A tryptophan on a helix, flanked by hydrophobic side chains and bordered by arginine and lysine, marks the site examined on the UPF0302 domain-containing protein from Staphylococcus massiliensis.

Target sequence: MSTTSITWDKQNFIEYLLFHYEFKSRISVWILNYIKADLETLERMHFVDTIVPSHQTLELSVNHAYHIGVKLTRDGETYYKNNMIFKLIATTHEPFDLKIHFEKGKRNDRYDTLLFNQLLASPSYEAYLQDLYDIHLSQPDQEHLIHELKASIDLSLQLKQEDRFKQYSHILNSIQFRNFK

The first parent sequence, a 64-residue minibinder: NEELSDEEREERIAFLFARFFLFLDRKGYDIELDDDDLDKVYELMKNSKFVDEEELFKEIVEEI

Backbone model:
């Protein structure tokens, strides 16, 4: 699995968002189009469901969501002004998390699938394991992912990829713990 | 030479927005744009045939 694959999954999801949703703050559309179009920015962006307090986090809200329209949290400071937010995203070249606030009670299955695939692809996966508890996967989809995950664990042992082995094993254990209780 | 698809046009505008906000910061403009302002900026960028990007941005500032 390559970072290129997850990069295109993120890009496709932004395209899906722009087609199917309207956003509370109109600047969100232009920020999303920028992230979709600028590969460097796209690659350093990570979608989240649970905000990681120490991370730079951009929050966008679809129409009818409870939350504020656009907000950036960075280095303990919060920015609400469109000019500054767009400038910081475009110019700082640092990793950032992206949280999309959907309408209450309406989880998006494509978002949940993307969150899971990011865990598999990211060396920084441990910071994001909380998302695993909230994602919604059908029983057949979960069984398929577990099967593929076990195959990936076996392959990582054959190729002596210790970091990948630890990552996949940790994710598998987290899924099984979630299910066991 | 070739006509831009709607997607390619929106991509160009997204980069223009990013550079426009950098222009505002660089020139010291302390302007917050509401949604009506953003729509006006979008229409000016969409309809623009400017050769010089800085001249486009100066016109936009004058219009808002």
């Amino acid at each position: 699995m390559s970072t290129t694959s997850i990069t295109w999954d993120k890009q496709n999801f932004i395209e899906y968002l722009l087609f199917h949703y309207e956003f509370k703050s109109r600047i969100s559309v232009w920020i999303l189009n920028y992230i979709k179009a600028d590969l460097e920015t796209l690659e350093r962006m990570h979608f989240v469901d649970t905000i990681v307090p120490s991370h730079q986090t951009l929050e966008l809200s679809v129409n009818h969501a409870y939350h504020i329209g656009v907000k950036l949290t960075r280095d303990g400071e919060t920015y609400y002004k469109n000019n500054m937010i767009f400038k910081l995203i475009a110019t700082t070249h640092e990793p950032f998390d992206l949280k999309i606030h959907f309408e209450k009670g309406k989880r998006n299955d494509r978002y949940d699938t993307l969150l899971f695939n990011q865990l598999l692809a990211s060396p920084s996966y441990e910071a994001y394991l909380q998302d695993l508890y909230d994602i919604h996967l059908s029983q057949p989809d979960q069984e398929h992912l577990i099967h593929e995950l076990k195959a990936s664990i076996d392959l990582s042992l054959q190729l002596k990829q210790e970091d990948r082995f630890k990552q996949y094993s940790h994710i598998l254990n987290s899924i099984q713990f979630r299910n066991f209780k | 030479n070739e006509e831009l698809s709607d997607e390619e046009r929106e991509e160009r505008i997204a980069f223009l927005f990013a550079r426009f906000f950098l222009f505002l910061d660089r020139k010291g403009y302390d302007i917050e744009l509401d949604d009506d302002d953003l729509d006006k900026v979008y229409e000016l960028m969409k309809n623009s045939k400017f050769v010089d990007e800085e001249e486009l941005f100066k016109e936009i500032v004058e219009e808002i």

This tryptophan, target Trp30, meets binder helices 1 and 2. All changes are in the binder, and each mutant is compared with the parent sequence, the best design so far. Structures and changes in binding alike are computed rather than measured.

In p.Ile13Val/p.Phe15Leu/p.Phe21Trp/p.Tyr42Gln, the original isoleucine and tyrosine touch target Trp30, and the phenylalanines cover patches around target Tyr34 and Phe86. With these changes, predicted affinity falls sharply. No reliable pose emerges, leaving the cause unassigned.

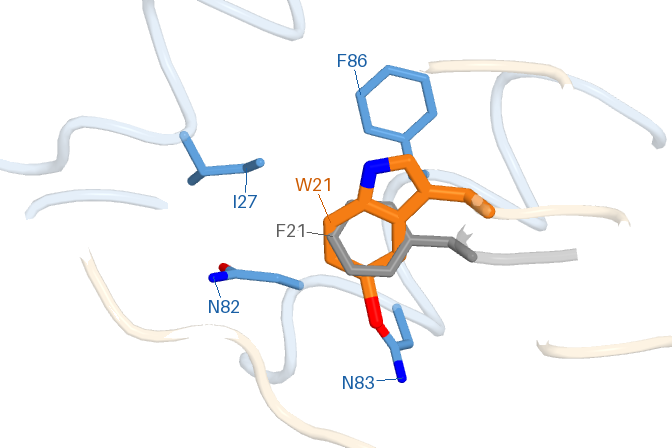
Binder p.Phe21Trp (old side chain gray, new orange) is shown with target Ile27, Asn83 and Phe86 (blue). Dashes in these pictures mark polar contacts in a single prediction; only those that persist from model to model count as bonds in the text.

The change p.Asp39Ile replaces a helix 2 aspartate salt-bridged to target Arg26. The binder bearing it is predicted to underperform the parent sequence. Isoleucine makes no lasting contact, and binder Asp35 also releases that arginine, suggesting that the bridge holds this helix in place.

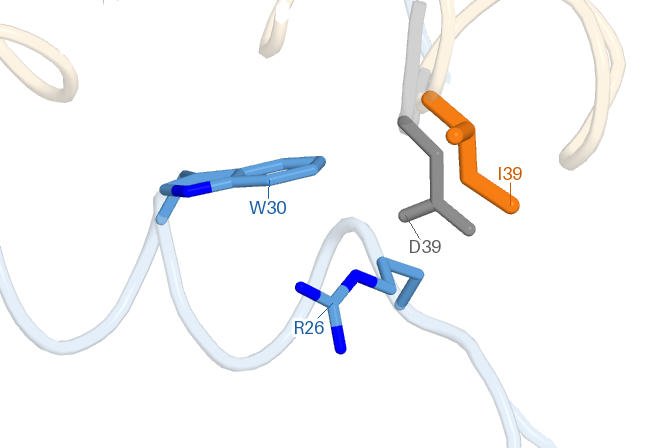
Binder p.Asp39Ile is shown with target Arg26 and Trp30.

In helix 1, p.Glu11Ala shortens a glutamate resting against target Ala37. The modelled interface is plausibly more stable, and this mutant becomes the parent sequence. Alanine only grazes the same residue, so the gain may reflect helix propensity or less charge to desolvate.

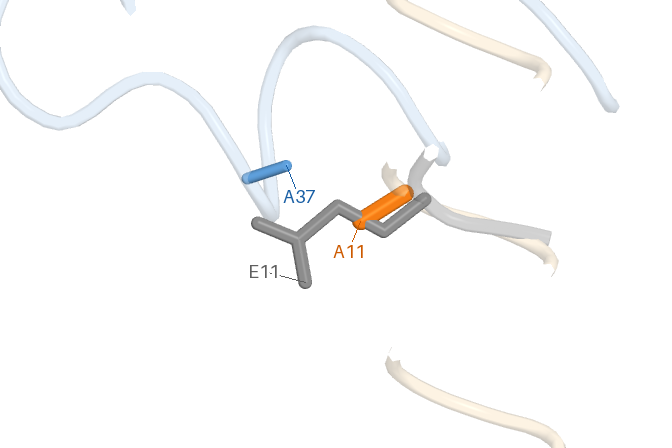
Binder p.Glu11Ala is shown with target Ala37.

The changes p.Glu7Asp/p.Glu32Asp/p.Leu38Ile affect residues near target Glu15, against Lys81, and against Arg26 and Ile27, respectively. Where they are made, predicted affinity climbs, and all are carried forward. Binder Asp7 forms a salt bridge with target Lys36, unchanged binder Asp30 pairs with target Lys81, and isoleucine keeps the leucine's partners. Better charge pairing may contribute, though no change is isolated.

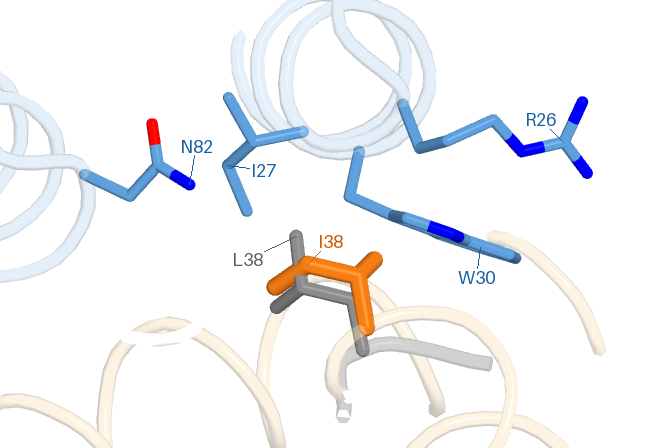
Binder p.Leu38Ile is shown with target Arg26, Ile27 and Trp30.

In p.Glu2Asp/p.Leu33Phe/p.Tyr42Ala/p.Met45Ile, the loop leucine's backbone hydrogen-bonds to target Asn82 and the tyrosine touches target Trp30; the others lack regular partners. This binder is predicted to perform like the parent sequence, which is retained. Both contacts persist, suggesting that neither requires the original side chain, although binder Ile31 loses its backbone bond to target Asn83.

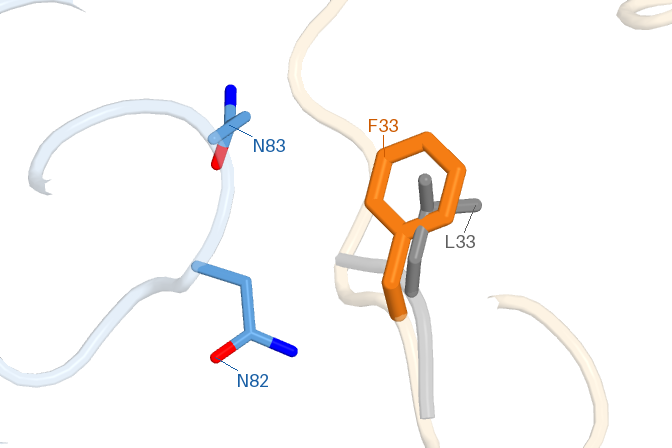
Binder p.Leu33Phe is shown with target Asn82 and Asn83.

Mutant p.Phe17Leu/p.Leu33Asp/p.Asp39Asn/p.Tyr42Asp alters both aromatics on target Trp30, the loop residue bonded to target Asn82 and the acid paired with target Arg26. The computed interface is plausibly far less stable. No dependable pose results; lost aromatic packing and charge pairing are possible causes.

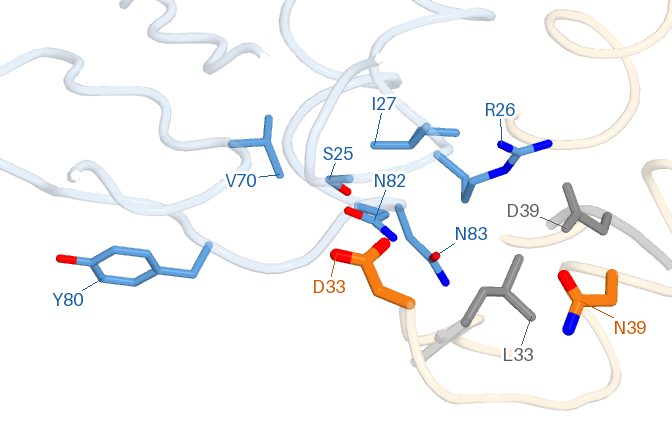
Binder p.Leu33Asp/p.Asp39Asn, overlaid on the parent's pose, is shown with target Arg26, Ile27 and Asn82.

In p.Ala14Arg/p.Leu22Ile/p.Asp32Leu, the alanine sits against target Asn33 and Tyr34, the leucine meets target Lys87 and Thr91, and the aspartate skims target Lys81 and Asn82. With these changes, predicted affinity drops steeply. The pose is uncertain, but arginine may be too bulky for the alanine's space.

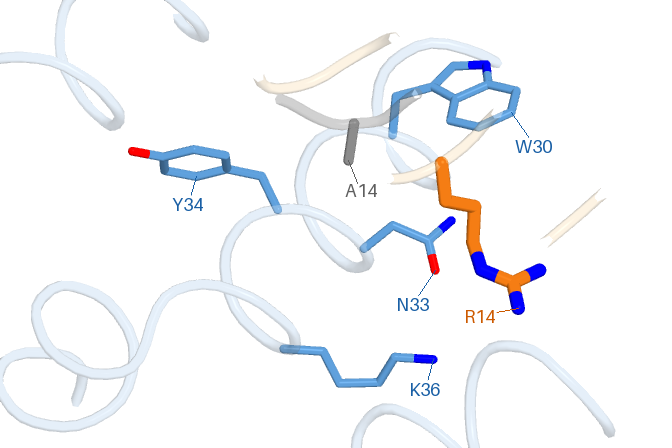
Binder p.Ala14Arg is shown with target Trp30, Asn33 and Tyr34.

The change p.Glu59Tyr replaces a helix 3 glutamate outside the interface. The binder bearing it matches the parent sequence in prediction and is not kept. Tyrosine likewise finds no partner, which probably explains the indifference.

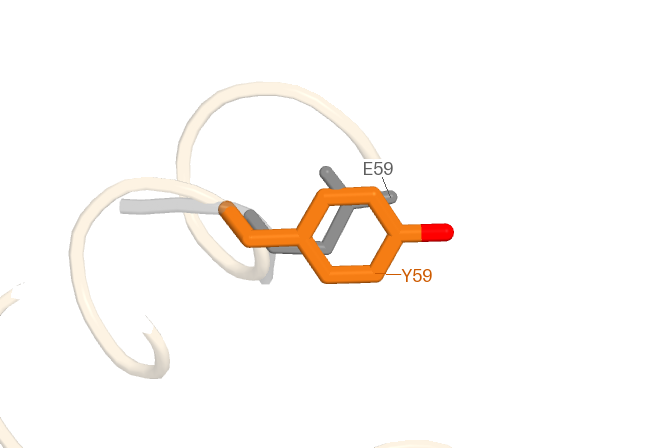
Binder p.Glu59Tyr is shown with no target residue nearby.

In p.Ala18Ile/p.Leu24Gln/p.Asp25Ile/p.Ile38Val, the original residues respectively meet target Tyr34 and Phe86, graze Asn83, pair with Lys87, and touch Arg26 and Ile27. The modelled interface is plausibly much less stable. Despite new hydrogen bonds to target Asn83, the salt bridge disappears, binder Phe17 and Ile18 miss target Phe86, and valine shifts to target Trp30. Added bulk at binder position 18 may displace helix 1.

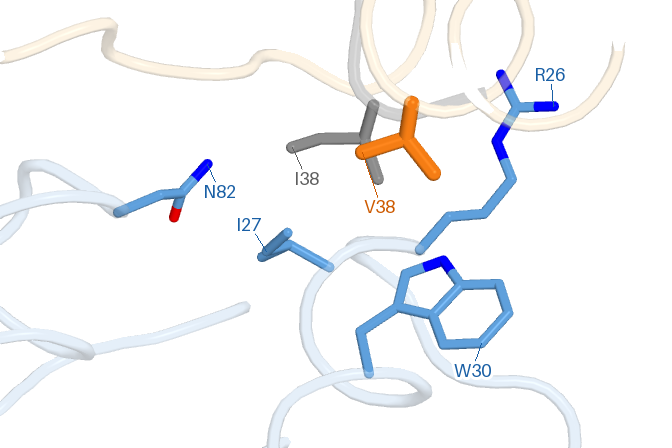
Binder p.Ile38Val is shown with target Arg26, Ile27 and Trp30.

The change p.Phe23Trp enlarges a helix 1 ring lacking any steady target partner. Where it is made, predicted affinity is preserved, and the parent sequence stands. Tryptophan also stays clear, presumably facing away from the site.

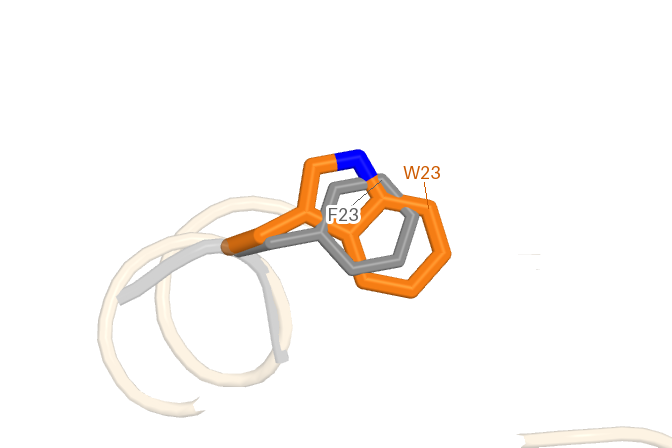
Binder p.Phe23Trp is shown with no target residue nearby.

In p.Glu10Asp/p.Phe15Tyr/p.Asp35Glu, the glutamate brushes target Trp30 and Asn33, the phenylalanine covers target Tyr34, Ala37 and Asp38, and the aspartate hydrogen-bonds to the backbone of target Arg26. This binder is predicted to perform like the parent sequence and is set aside. Tyrosine adds hydrogen bonds to target Ala37 and Asp38, and binder Glu35 gains a salt bridge to the arginine. Desolvation may offset these polar gains.

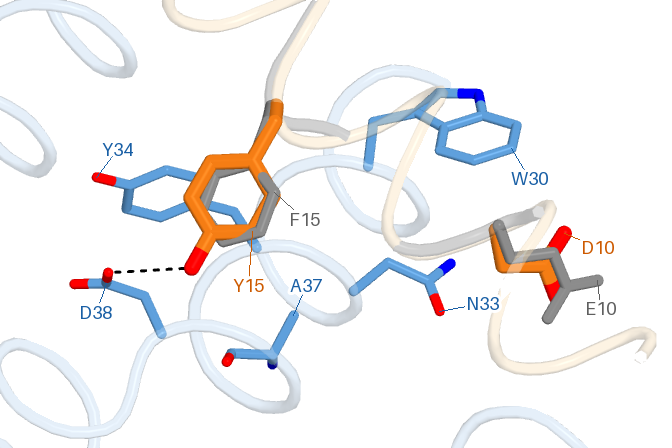
Binder p.Glu10Asp/p.Phe15Tyr is shown with target Trp30, Tyr34, Ala37 and Asp38.

Mutant p.Ser5Thr/p.Glu10Arg/p.Phe23Trp/p.Tyr42Ala alters that same glutamate, the tyrosine on target Trp30 and two noncontacting residues. The computed interface is plausibly more stable, and this becomes the parent sequence. Binder Arg10 lies against target Trp30 and Asn33, despite the like charge of nearby target Lys36, while alanine still reaches that ring. Arginine's long side chain suits an aromatic surface and may contribute, but it is not tested alone.

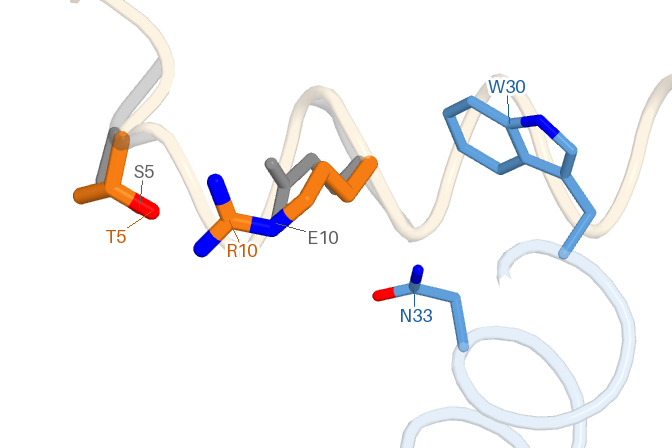
Binder p.Ser5Thr/p.Glu10Arg is shown with target Trp30 and Asn33.

The change p.Leu16Ala trims a helix 1 leucine without consistent target contact. Predicted affinity holds level, and the change is not kept. Alanine is similarly unengaged, so bulk here appears dispensable.

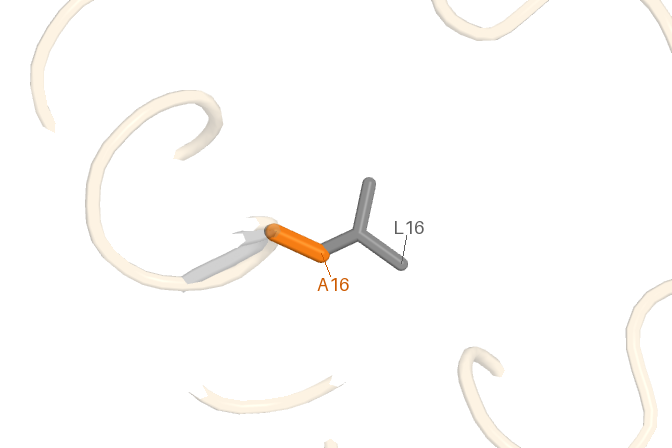
Binder p.Leu16Ala is shown with no target residue nearby.

In p.Phe15Met/p.Ala18Ile/p.Ile38Leu/p.Asp39Val, the first two original residues adjoin target Tyr34 and the last two target Arg26. The binder bearing these changes is predicted to fall far short of the parent sequence. Packing largely survives, and binder Ile18 reaches target Ala90, but the bridge to the arginine is gone. That loss, echoing p.Asp39Ile, probably contributes.

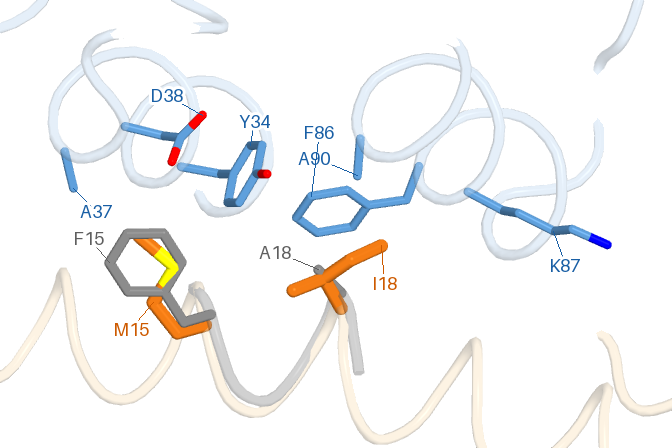
Binder p.Phe15Met/p.Ala18Ile is shown with target Tyr34, Ala37, Phe86 and Ala90.

Mutant p.Arg10Glu/p.Ala11Leu/p.Ala14Gly/p.Leu22Ala alters helix 1 residues touching target Trp30, Asn33, Tyr34, Ala37 and Lys87. The modelled interface is plausibly far less stable. The new leucine meets target Lys36 and Ala37, but glutamate loses target Asn33, glycine makes only glancing contacts, and binder Ala22 loses target Lys87. Thinner packing and a more flexible helix could both matter.

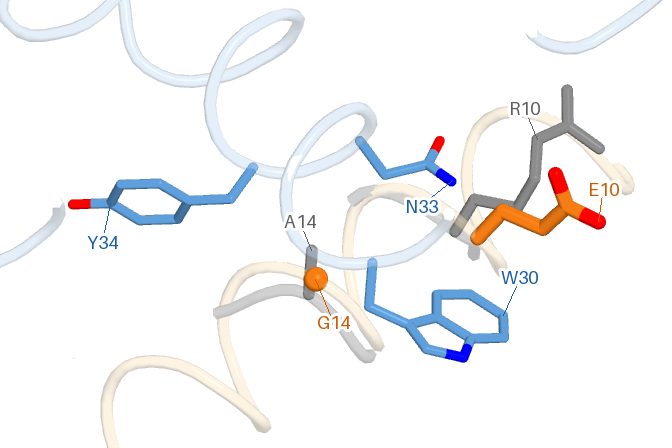
Binder p.Arg10Glu/p.Ala14Gly is shown with target Trp30, Asn33 and Tyr34.

The changes p.Phe15Lys/p.Leu22Ile/p.Asp25Glu/p.Glu53Asp replace the ring on target Tyr34, both partners of target Lys87 and a noncontacting helix 3 acid. Where they are made, predicted affinity falls sharply. Binder Glu25 hydrogen-bonds to target Asn83 but forms no salt bridge, and binder Phe17 leaves target Phe86. These losses may compound the cost of placing lysine on a largely nonpolar patch.

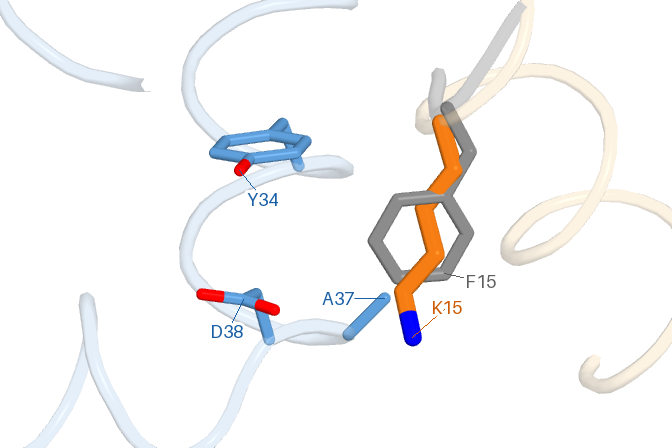
Binder p.Phe15Lys is shown with target Tyr34, Ala37 and Asp38.

The change p.Ala42Pro replaces the helix 2 alanine against target Trp30. The binder bearing it is predicted to underperform the parent sequence by a wide margin. Proline loses that contact, and binder Asp39 lies less closely against target Arg26. Lacking a backbone amide hydrogen, proline probably distorts the helix.

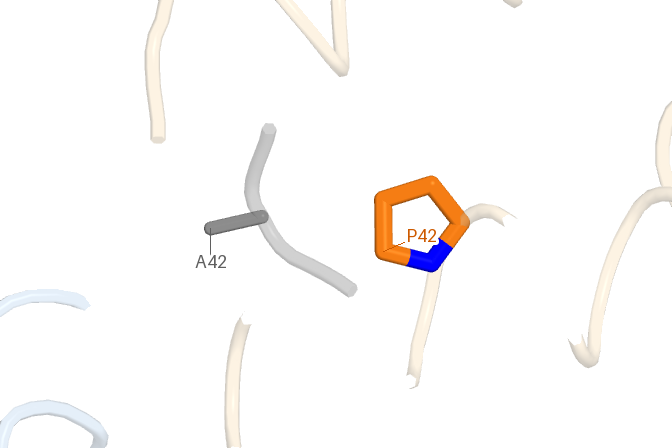
Binder p.Ala42Pro is shown with the parent overlaid on the new pose and no target residue nearby.

The best design is p.Ser5Thr/p.Glu7Asp/p.Glu10Arg/p.Glu11Ala/p.Phe23Trp/p.Glu32Asp/p.Leu38Ile/p.Tyr42Ala. It has a confidently modelled interface and is predicted to bind far better than the starting binder.

Final sequence: NEELTDDERRARIAFLFARFFLWLDRKGYDIDLDDDDIDKVAELMKNSKFVDEEELFKEIVEEI

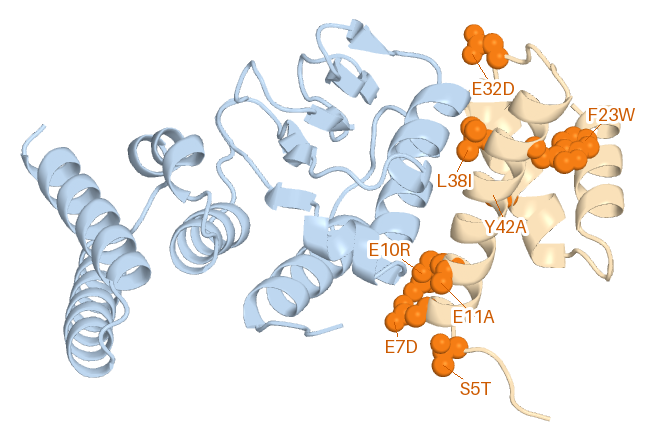
The final complex is shown with the target pale blue, the binder pale orange and changed side chains as orange spheres.

The predictions favor a hydrophobic helix 1 face, with binder Ile13, Phe15, Phe17 and Phe21 covering target Ile27, Trp30, Tyr34 and Phe86, and alanines at binder positions 11, 14 and 18. Binder Arg10, Leu22, Ile38 and Ala42 extend the packing, while the loop backbone bonds to target Asn82 and Asn83. Acids suit the basic rim: binder Asp7, Asp25 and Asp39 pair with target Lys36, Lys87 and Arg26, respectively.

Single changes argue against losing the acid at binder position 39 or placing proline at 42. Less directly, combined changes caution against enlarging the binder's alanines at 14 and 18, introducing glycine at 14 or lysine at 15, and disturbing Phe17, Phe21, Leu22 or Asp25. Changes made solely outside the interface bring no predicted benefit.